Interviewer: What surface of the target does the binder cover?

Designer: A helical stretch of peptide deformylase from Bacteroidia, where leucines lie among arginines and lysines, plus an adjoining loop and strands. The structures here are predicted, and the binding outcomes are computed from them, not measured.

Interviewer: The target sequence is: MKMPIVIYGSSILRKKTFELDAGDDFVQMAENMKETLKNADGIGLAGPQVDLQKSLFVVDTTPLEGGGIEPIEKVFLNPVILNHDDNTTWYSEGCLSIPGIFEEVNRPEKIEVRYRDLNFDWKGETLTGLEARIFQHEYDHLQGILFVDRLNALRRKLIRGKLKQITKHK

The starting minibinder, 78 residues long, is: QEIVVFSDSQVAVLAAQFKPAIDALWELSKQKGAEENVEFTDAEVDEAAKHLSPEERKLFHNLVAYLVSGEEPEEDLQ

Predicted complex (target, then binder):
Amino acid sequence: MKMPIVIYGSSILRKKTFELDAGDDFVQMAENMKETLKNADGIGLAGPQVDLQKSLFVVDTTPLEGGGIEPIEKVFLNPVILNHDDNTTWYSEGCLSIPGIFEEVNRPEKIEVRYRDLNFDWKGETLTGLEARIFQHEYDHLQGILFVDRLNALRRKLIRGKLKQITKHK
Amino acid sequence: QEIVVFSDSQVAVLAAQFKPAIDALWELSKQKGAEENVEFTDAEVDEAAKHLSPEERKLFHNLVAYLVSGEEPEEDLQ
């Protein structure tokens, strides 16, 4: 079932999420979120963005599929970033909850993570590149952090009017 | 120093007008590794604004000082 996407200015985007337990219907949550993400032509979606104060996000890089690049389709339940390296990269990020704004954000290139899969089993992985970028962006949502919070003062003031307009329309 | 305050509407107009100069400063801020607080020397701002008229350069200097400052409009300037 496609779910409404929560827009910048809503309080749930600023709240820390609750962990899932085995009694939660996280399979249905993930299915609804995957459908929502695909319909929005996005590559990542976190629980708070669909009004779920739960610790999960979905990744689907199928919209970037071109020239034979294998897509990433994964669900991350109760994710944790355990460690990161010192190398960082700049990457242009956007957010379905902050429409029309794209800004370069500096983040670690390589992270060590753990998460539960859809069988509710723990997985440990080292992520790099695009997957690591998306993971960190979506992980921030679970902490009430938005990518615009990571911009320096120059960029924040340049987009402040656009952010206010988004809030006024909702 | 006294900071000229701009409304969000003024920032949007001036950022579009001075886009090449703003882009040059943005690339420089990335080279500096600036995170929370970015600072530019007058020489750096002048270099970014080298194709602007003298009056435009003065306005651009005021805009940059505002952008990197903690100042915000107190009134409902939209």

Each round alters the best design so far, the parent. What do K30I and E35Q do?

Designer: The binder's Lys30, in helix 1, lies against target Trp90 and forms a salt bridge with Glu104, while its loop residue Glu35 grazes target Leu151 and Asn152. Computed binding goes down, and no reliable pose emerges. Isoleucine cannot keep the salt bridge, a possible cause, though the changes are not separated.

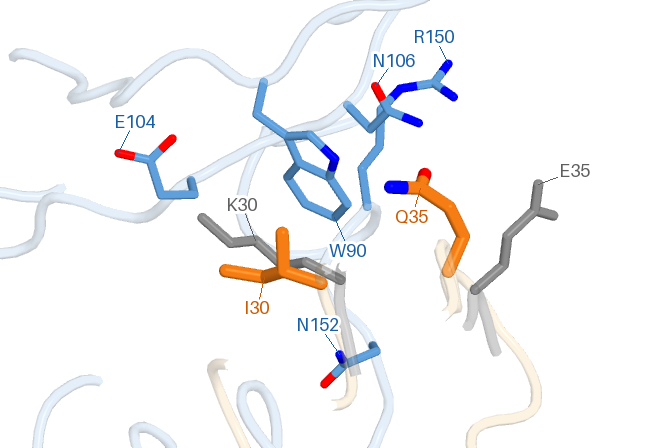
K30I and E35Q near target Trp90, Glu104 and Asn152, with old side chains gray, new ones orange and target residues blue. Here and below, any dashes link polar atoms that lie close in one sampled model; the discussion ignores those that don't recur across predictions.

Interviewer: And K30W with E35F?

Designer: Aromatics replace the same lysine on Trp90 and Glu104 and the same lightly touching glutamate. This variant is predicted to bind far more weakly, with its placement uncertain. Losing the charge pair and adding bulk may both matter.

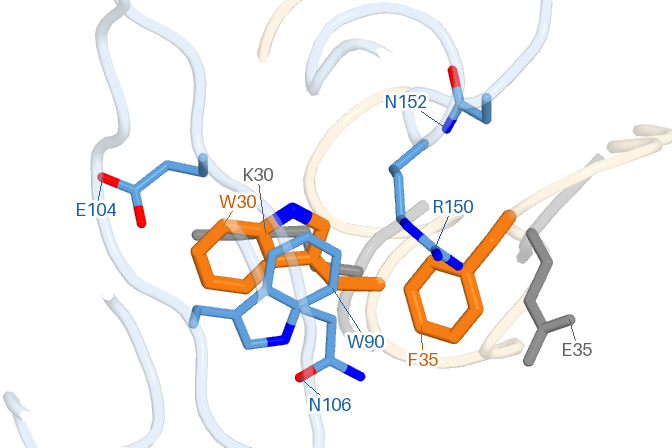
K30W and E35F near target Trp90, Glu104 and Asn152.

Interviewer: What about E35N alone?

Designer: Glu35 only brushes the target's Leu151 and Asn152. Computed binding holds steady, so the parent stays. Asn35 still grazes Asn152; binder Trp26 gains target Leu154, and binder Glu36 loses its salt bridge to Arg156. The charge at position 35 seems dispensable.

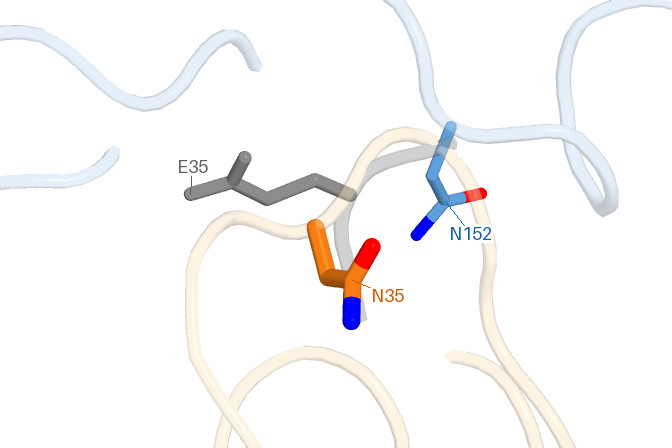
E35N beside target Asn152.

Interviewer: Next door, A34P?

Designer: Ala34, in the same binder loop, has only a glancing contact with target Asn152. The variant is predicted to bind more tightly and becomes the parent. Pro34 rests against target Trp90 and Asn106; its ring probably adds contact surface while stiffening the loop.

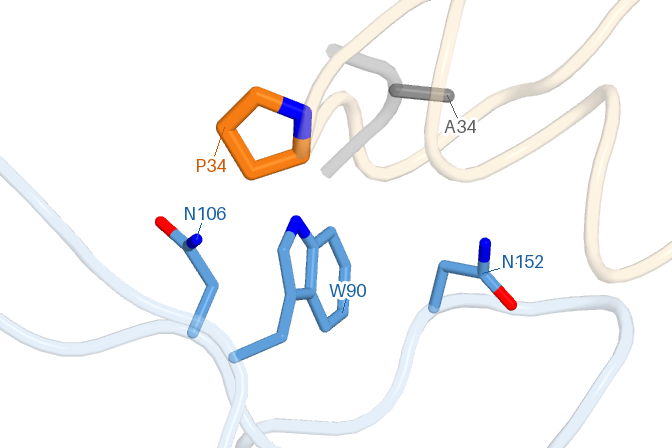
A34P with target Trp90, Asn106 and Asn152.

Interviewer: How do S29A and G70D fare?

Designer: Ser29, in helix 1, hydrogen-bonds to target Asn152, and Gly70, after helix 3, skims Lys157. Computed binding goes up, and both are kept. Ala29 has no lasting contact, and Asp70 still only skims Lys157. Binder Leu67 and Val68 gain target Leu154, while Ile22 loses Leu158, and Tyr66 and Glu72 lose their bonds to Arg160. Alanine may steady the helix and aspartate may suit the positive surface, but neither can be credited alone.

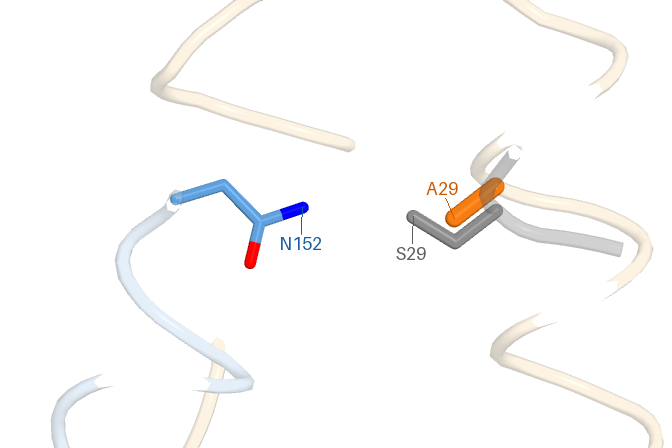
S29A beside target Asn152.

Interviewer: Then A15Y with E71V?

Designer: Ala15, in helix 1, hardly reaches target Leu158, and the loop residue Glu71 bonds to Lys157 through its backbone. The pair is predicted to bind more tightly, giving a new parent. Tyr15 covers Leu158 and hydrogen-bonds to target Arg155, plausibly using both ring and hydroxyl, while Val71 keeps the backbone bond. Binder Tyr66 and Glu72 regain Arg160, though Asp76 loses it and Leu67 and Val68 leave Leu154.

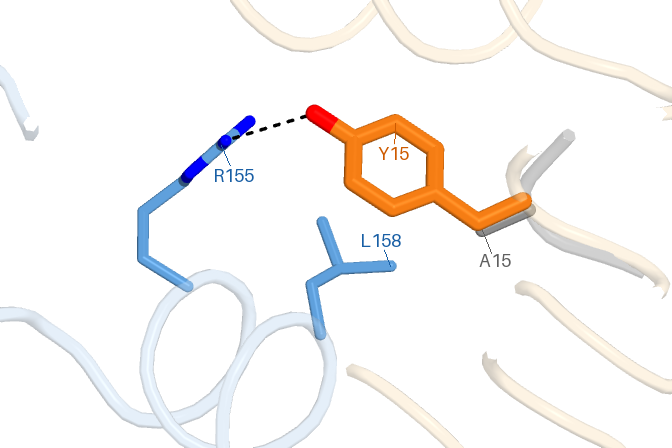
A15Y with target Arg155 and Leu158.

Interviewer: What does Q31A do?

Designer: Gln31, in helix 1, has no consistent target contact. Computed binding is essentially unchanged, and the parent stands. Alanine makes no steady contact either, which probably explains it.

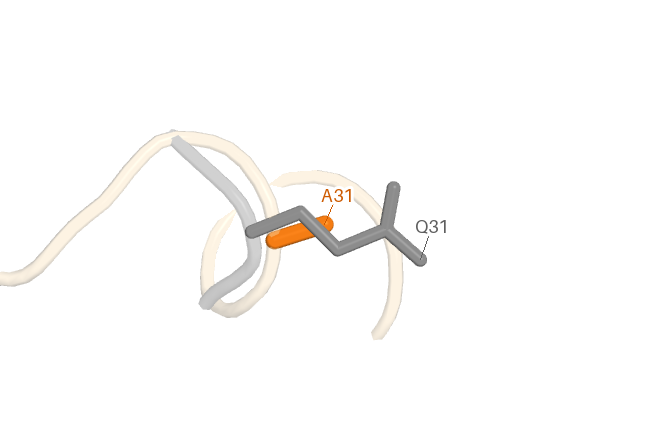
Q31A, with no target residue close enough to draw.

Interviewer: And D46E?

Designer: Asp46 sits in helix 2, off the interface. The variant is predicted to bind about as well and is not kept. Glutamate preserves the charge and likewise finds no partner.

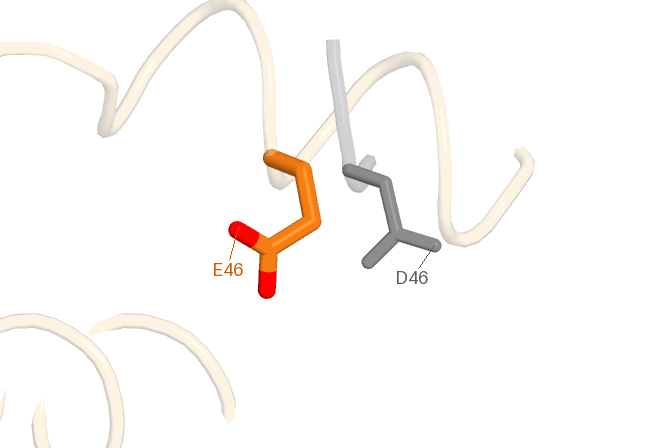
D46E, with no target residue within drawing range.

Interviewer: How about Y15L with L67E?

Designer: Tyr15 holds target Arg155 and Leu158, and Leu67, in helix 3, leans on Lys157 and Leu158. Computed binding goes down sharply, leaving no dependable pose. Leucine lacks the hydroxyl and glutamate brings charge to a greasy patch, so either could be responsible.

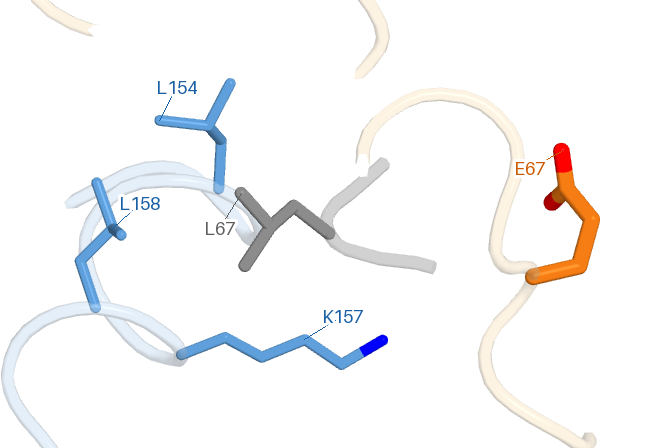
L67E near target Leu154, Lys157 and Leu158, with the variant laid onto the earlier design's pose.

Interviewer: What happens with F40Y and Y66E?

Designer: The binder's loop residue Phe40 touches target Leu154. Tyr66, in helix 3, lies along Lys157, bonds to it through the backbone and hydrogen-bonds to Arg160. Together the changes are predicted to make it bind more weakly. Tyr40 keeps Leu154, but Glu66 retains only the backbone bond. Binder Leu67 also loses Lys157, while Asp8 gains packing on Lys164. Removing the ring at 66 looks the likelier cause, despite glutamate's complementary charge.

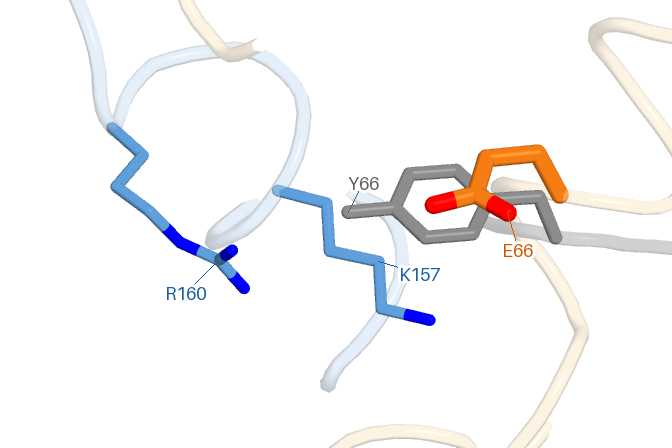
Y66E with target Lys157 and Arg160.

Interviewer: And K30E with L67F?

Designer: Lys30 meets target Trp90 and Glu104; Leu67 meets Lys157 and Leu158. Computed binding goes down a long way, and the pose cannot be trusted. Glu30 would face a like charge, and phenylalanine may crowd the target helix, but their shares are unknown.

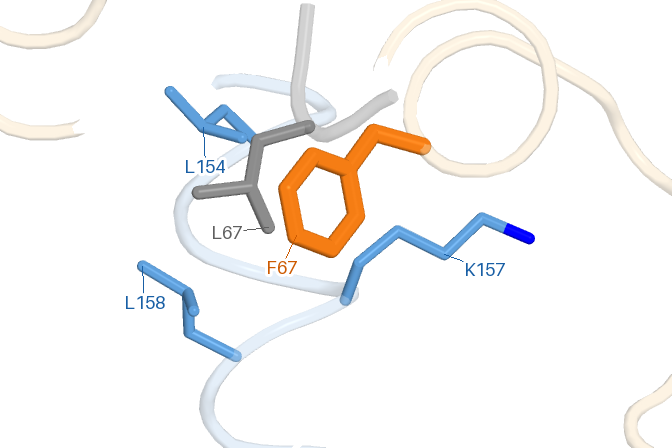
L67F near target Leu154, Lys157 and Leu158.

Interviewer: What does Y15L do by itself?

Designer: It removes the tyrosine spanning target Arg155 and Leu158. The variant is predicted to bind far more weakly. Leu15 still touches Leu158 and binder Pro73 gains Arg160, but the Arg155 hydrogen bond is gone. That suggests the tyrosine matters, and that the earlier drop with L67E need not come from the glutamate.

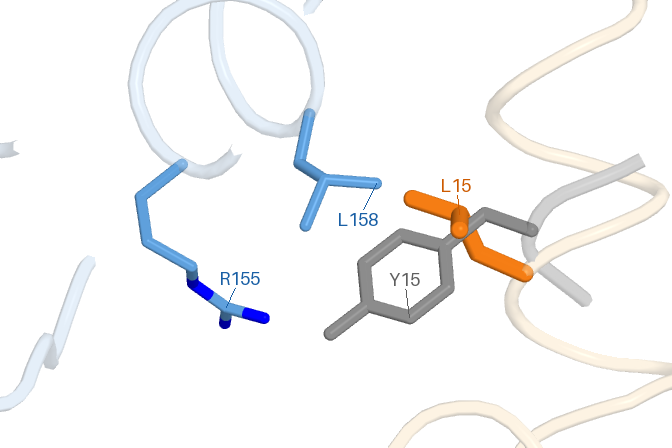
Y15L with target Arg155 and Leu158.

Interviewer: And D8E with Y15A?

Designer: Asp8, in helix 1, forms salt bridges with target Arg160 and Lys164, and Tyr15 again starts on Arg155 and Leu158. Here computed binding goes down. Glu8 touches Arg160, Gly161 and Lys164 but bridges only the lysine, and Ala15 scarcely reaches Leu158. Binder Trp26 loses Asn152 and Tyr66 loses Arg160, while Val68 gains Leu154. The missing tyrosine probably contributes, though the contacts don't explain why leucine there costs more than this pair.

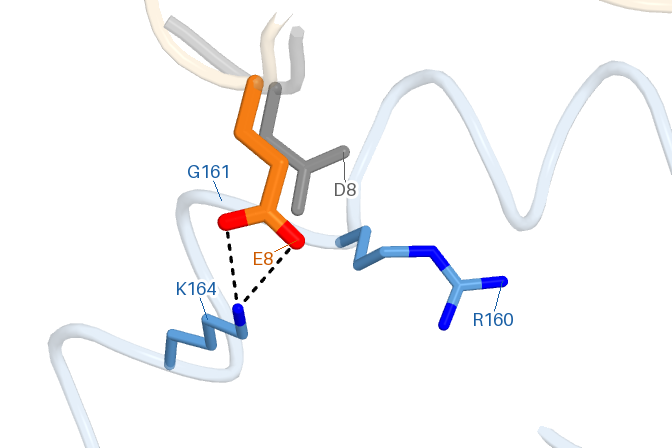
D8E with target Arg160, Gly161 and Lys164.

Interviewer: What about E36L?

Designer: Glu36, in the binder's loop, makes a backbone-to-backbone hydrogen bond with target Ala153 and a salt bridge with Arg156. With leucine the design is predicted to bind more tightly, and it becomes the parent. The backbone bond survives without the bridge. Binder Glu35 gains a backbone bond to Asn152, Val38 settles against that residue and Trp26 against Leu154, although Pro34 leaves Trp90. The loop seems to seat better, outweighing the lost charge pair.

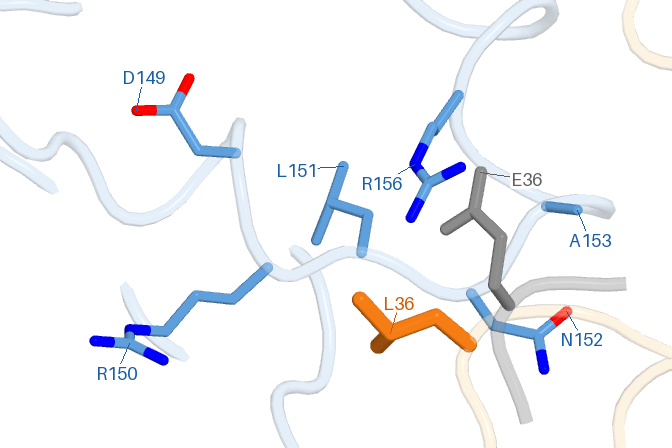
E36L with target residues including Asn152, Ala153 and Arg156.

Interviewer: And L36F?

Designer: Leu36 carries that backbone bond to target Ala153. Computed binding goes down. Phe36 merely brushes Asn152, and the backbone bonds from both 35 and 36 disappear, suggesting that the ring displaces the loop.

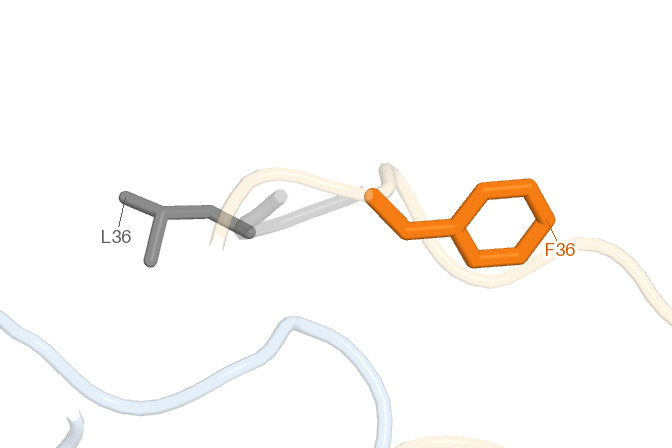
L36F with the old binder laid onto the new pose and no target residue close enough to draw.

Interviewer: How do V11Q and S69V turn out?

Designer: Val11, in helix 1, sits against target Leu158, and Ser69, just past helix 3, bonds to Lys157 through its backbone. The pair is predicted to bind much more weakly, with no convincing pose. Glutamine may be too polar for Leu158, or branched valine may distort the turn.

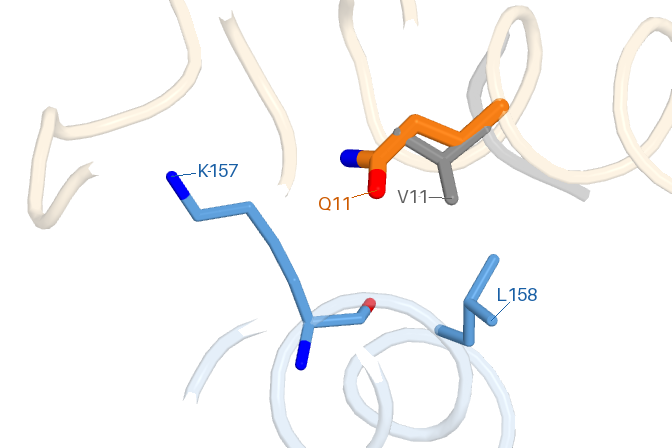
V11Q near target Lys157 and Leu158.

Interviewer: What about E35D with L67I?

Designer: Glu35 now has its backbone bond to target Asn152, and Leu67 touches Leu154 and Leu158. Computed binding goes down. Asp35 keeps the bond, and Ile67 keeps both leucines and adds Lys157, so the contacts offer no explanation.

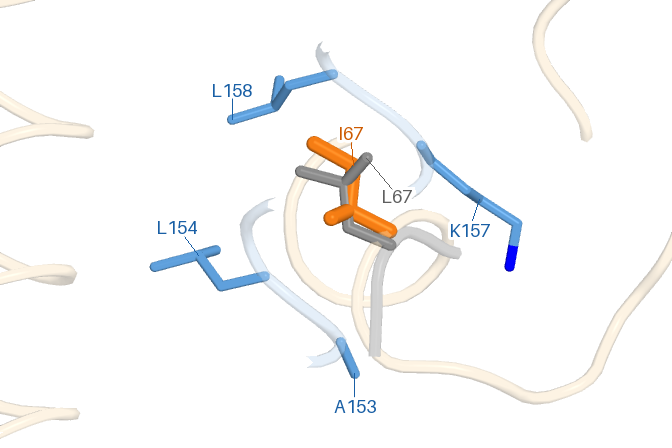
L67I with target Ala153, Leu154, Lys157 and Leu158.

Interviewer: Which design comes out best?

Designer: The parent from the E36L round, carrying A15Y, S29A, A34P, E36L, G70D and E71V. It is predicted to bind far more tightly than the start, with a confidently modelled interface.

Its sequence is: QEIVVFSDSQVAVLYAQFKPAIDALWELAKQKGPELNVEFTDAEVDEAAKHLSPEERKLFHNLVAYLVSDVEPEEDLQ

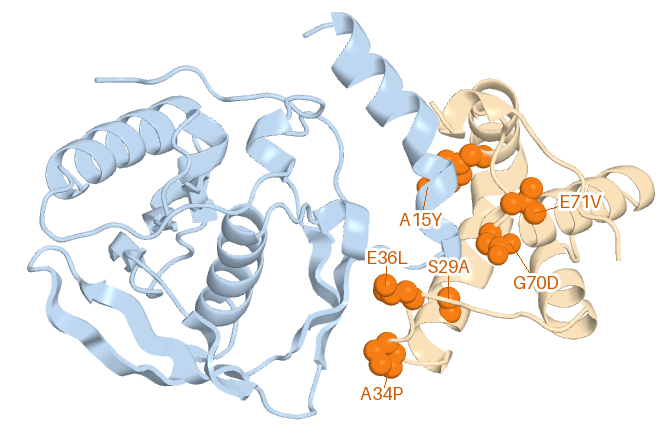
The final complex, with the target pale blue, the binder pale orange and side chains that differ from the start as orange spheres.

Interviewer: So what does this target want from a binder?

Designer: The predictions favor nonpolar cover for target Leu154 and Leu158, supplied by binder Val11, Ile22, Trp26, Phe40, Leu67 and Val68. They favor tyrosine at 15, reaching both Leu158 and Arg155, and probably at 66, along Lys157 and Arg160. Binder Asp8, Glu72 and Asp76 answer the positive charge of Arg160 and Lys164, while Lys30 pairs with Glu104 beside Trp90.

In the binder's loops, they favor proline at 34, leucine at 36, and backbone hydrogen bonds to target Asn152, Ala153 and Lys157. Substitutions tried at 31 and 46 make little difference. The clearest things to avoid are leucine at 15 and phenylalanine at 36. Replacing Asp8, Val11, Lys30, Tyr66, Leu67 or Ser69 also looks risky, though that evidence comes only from paired changes.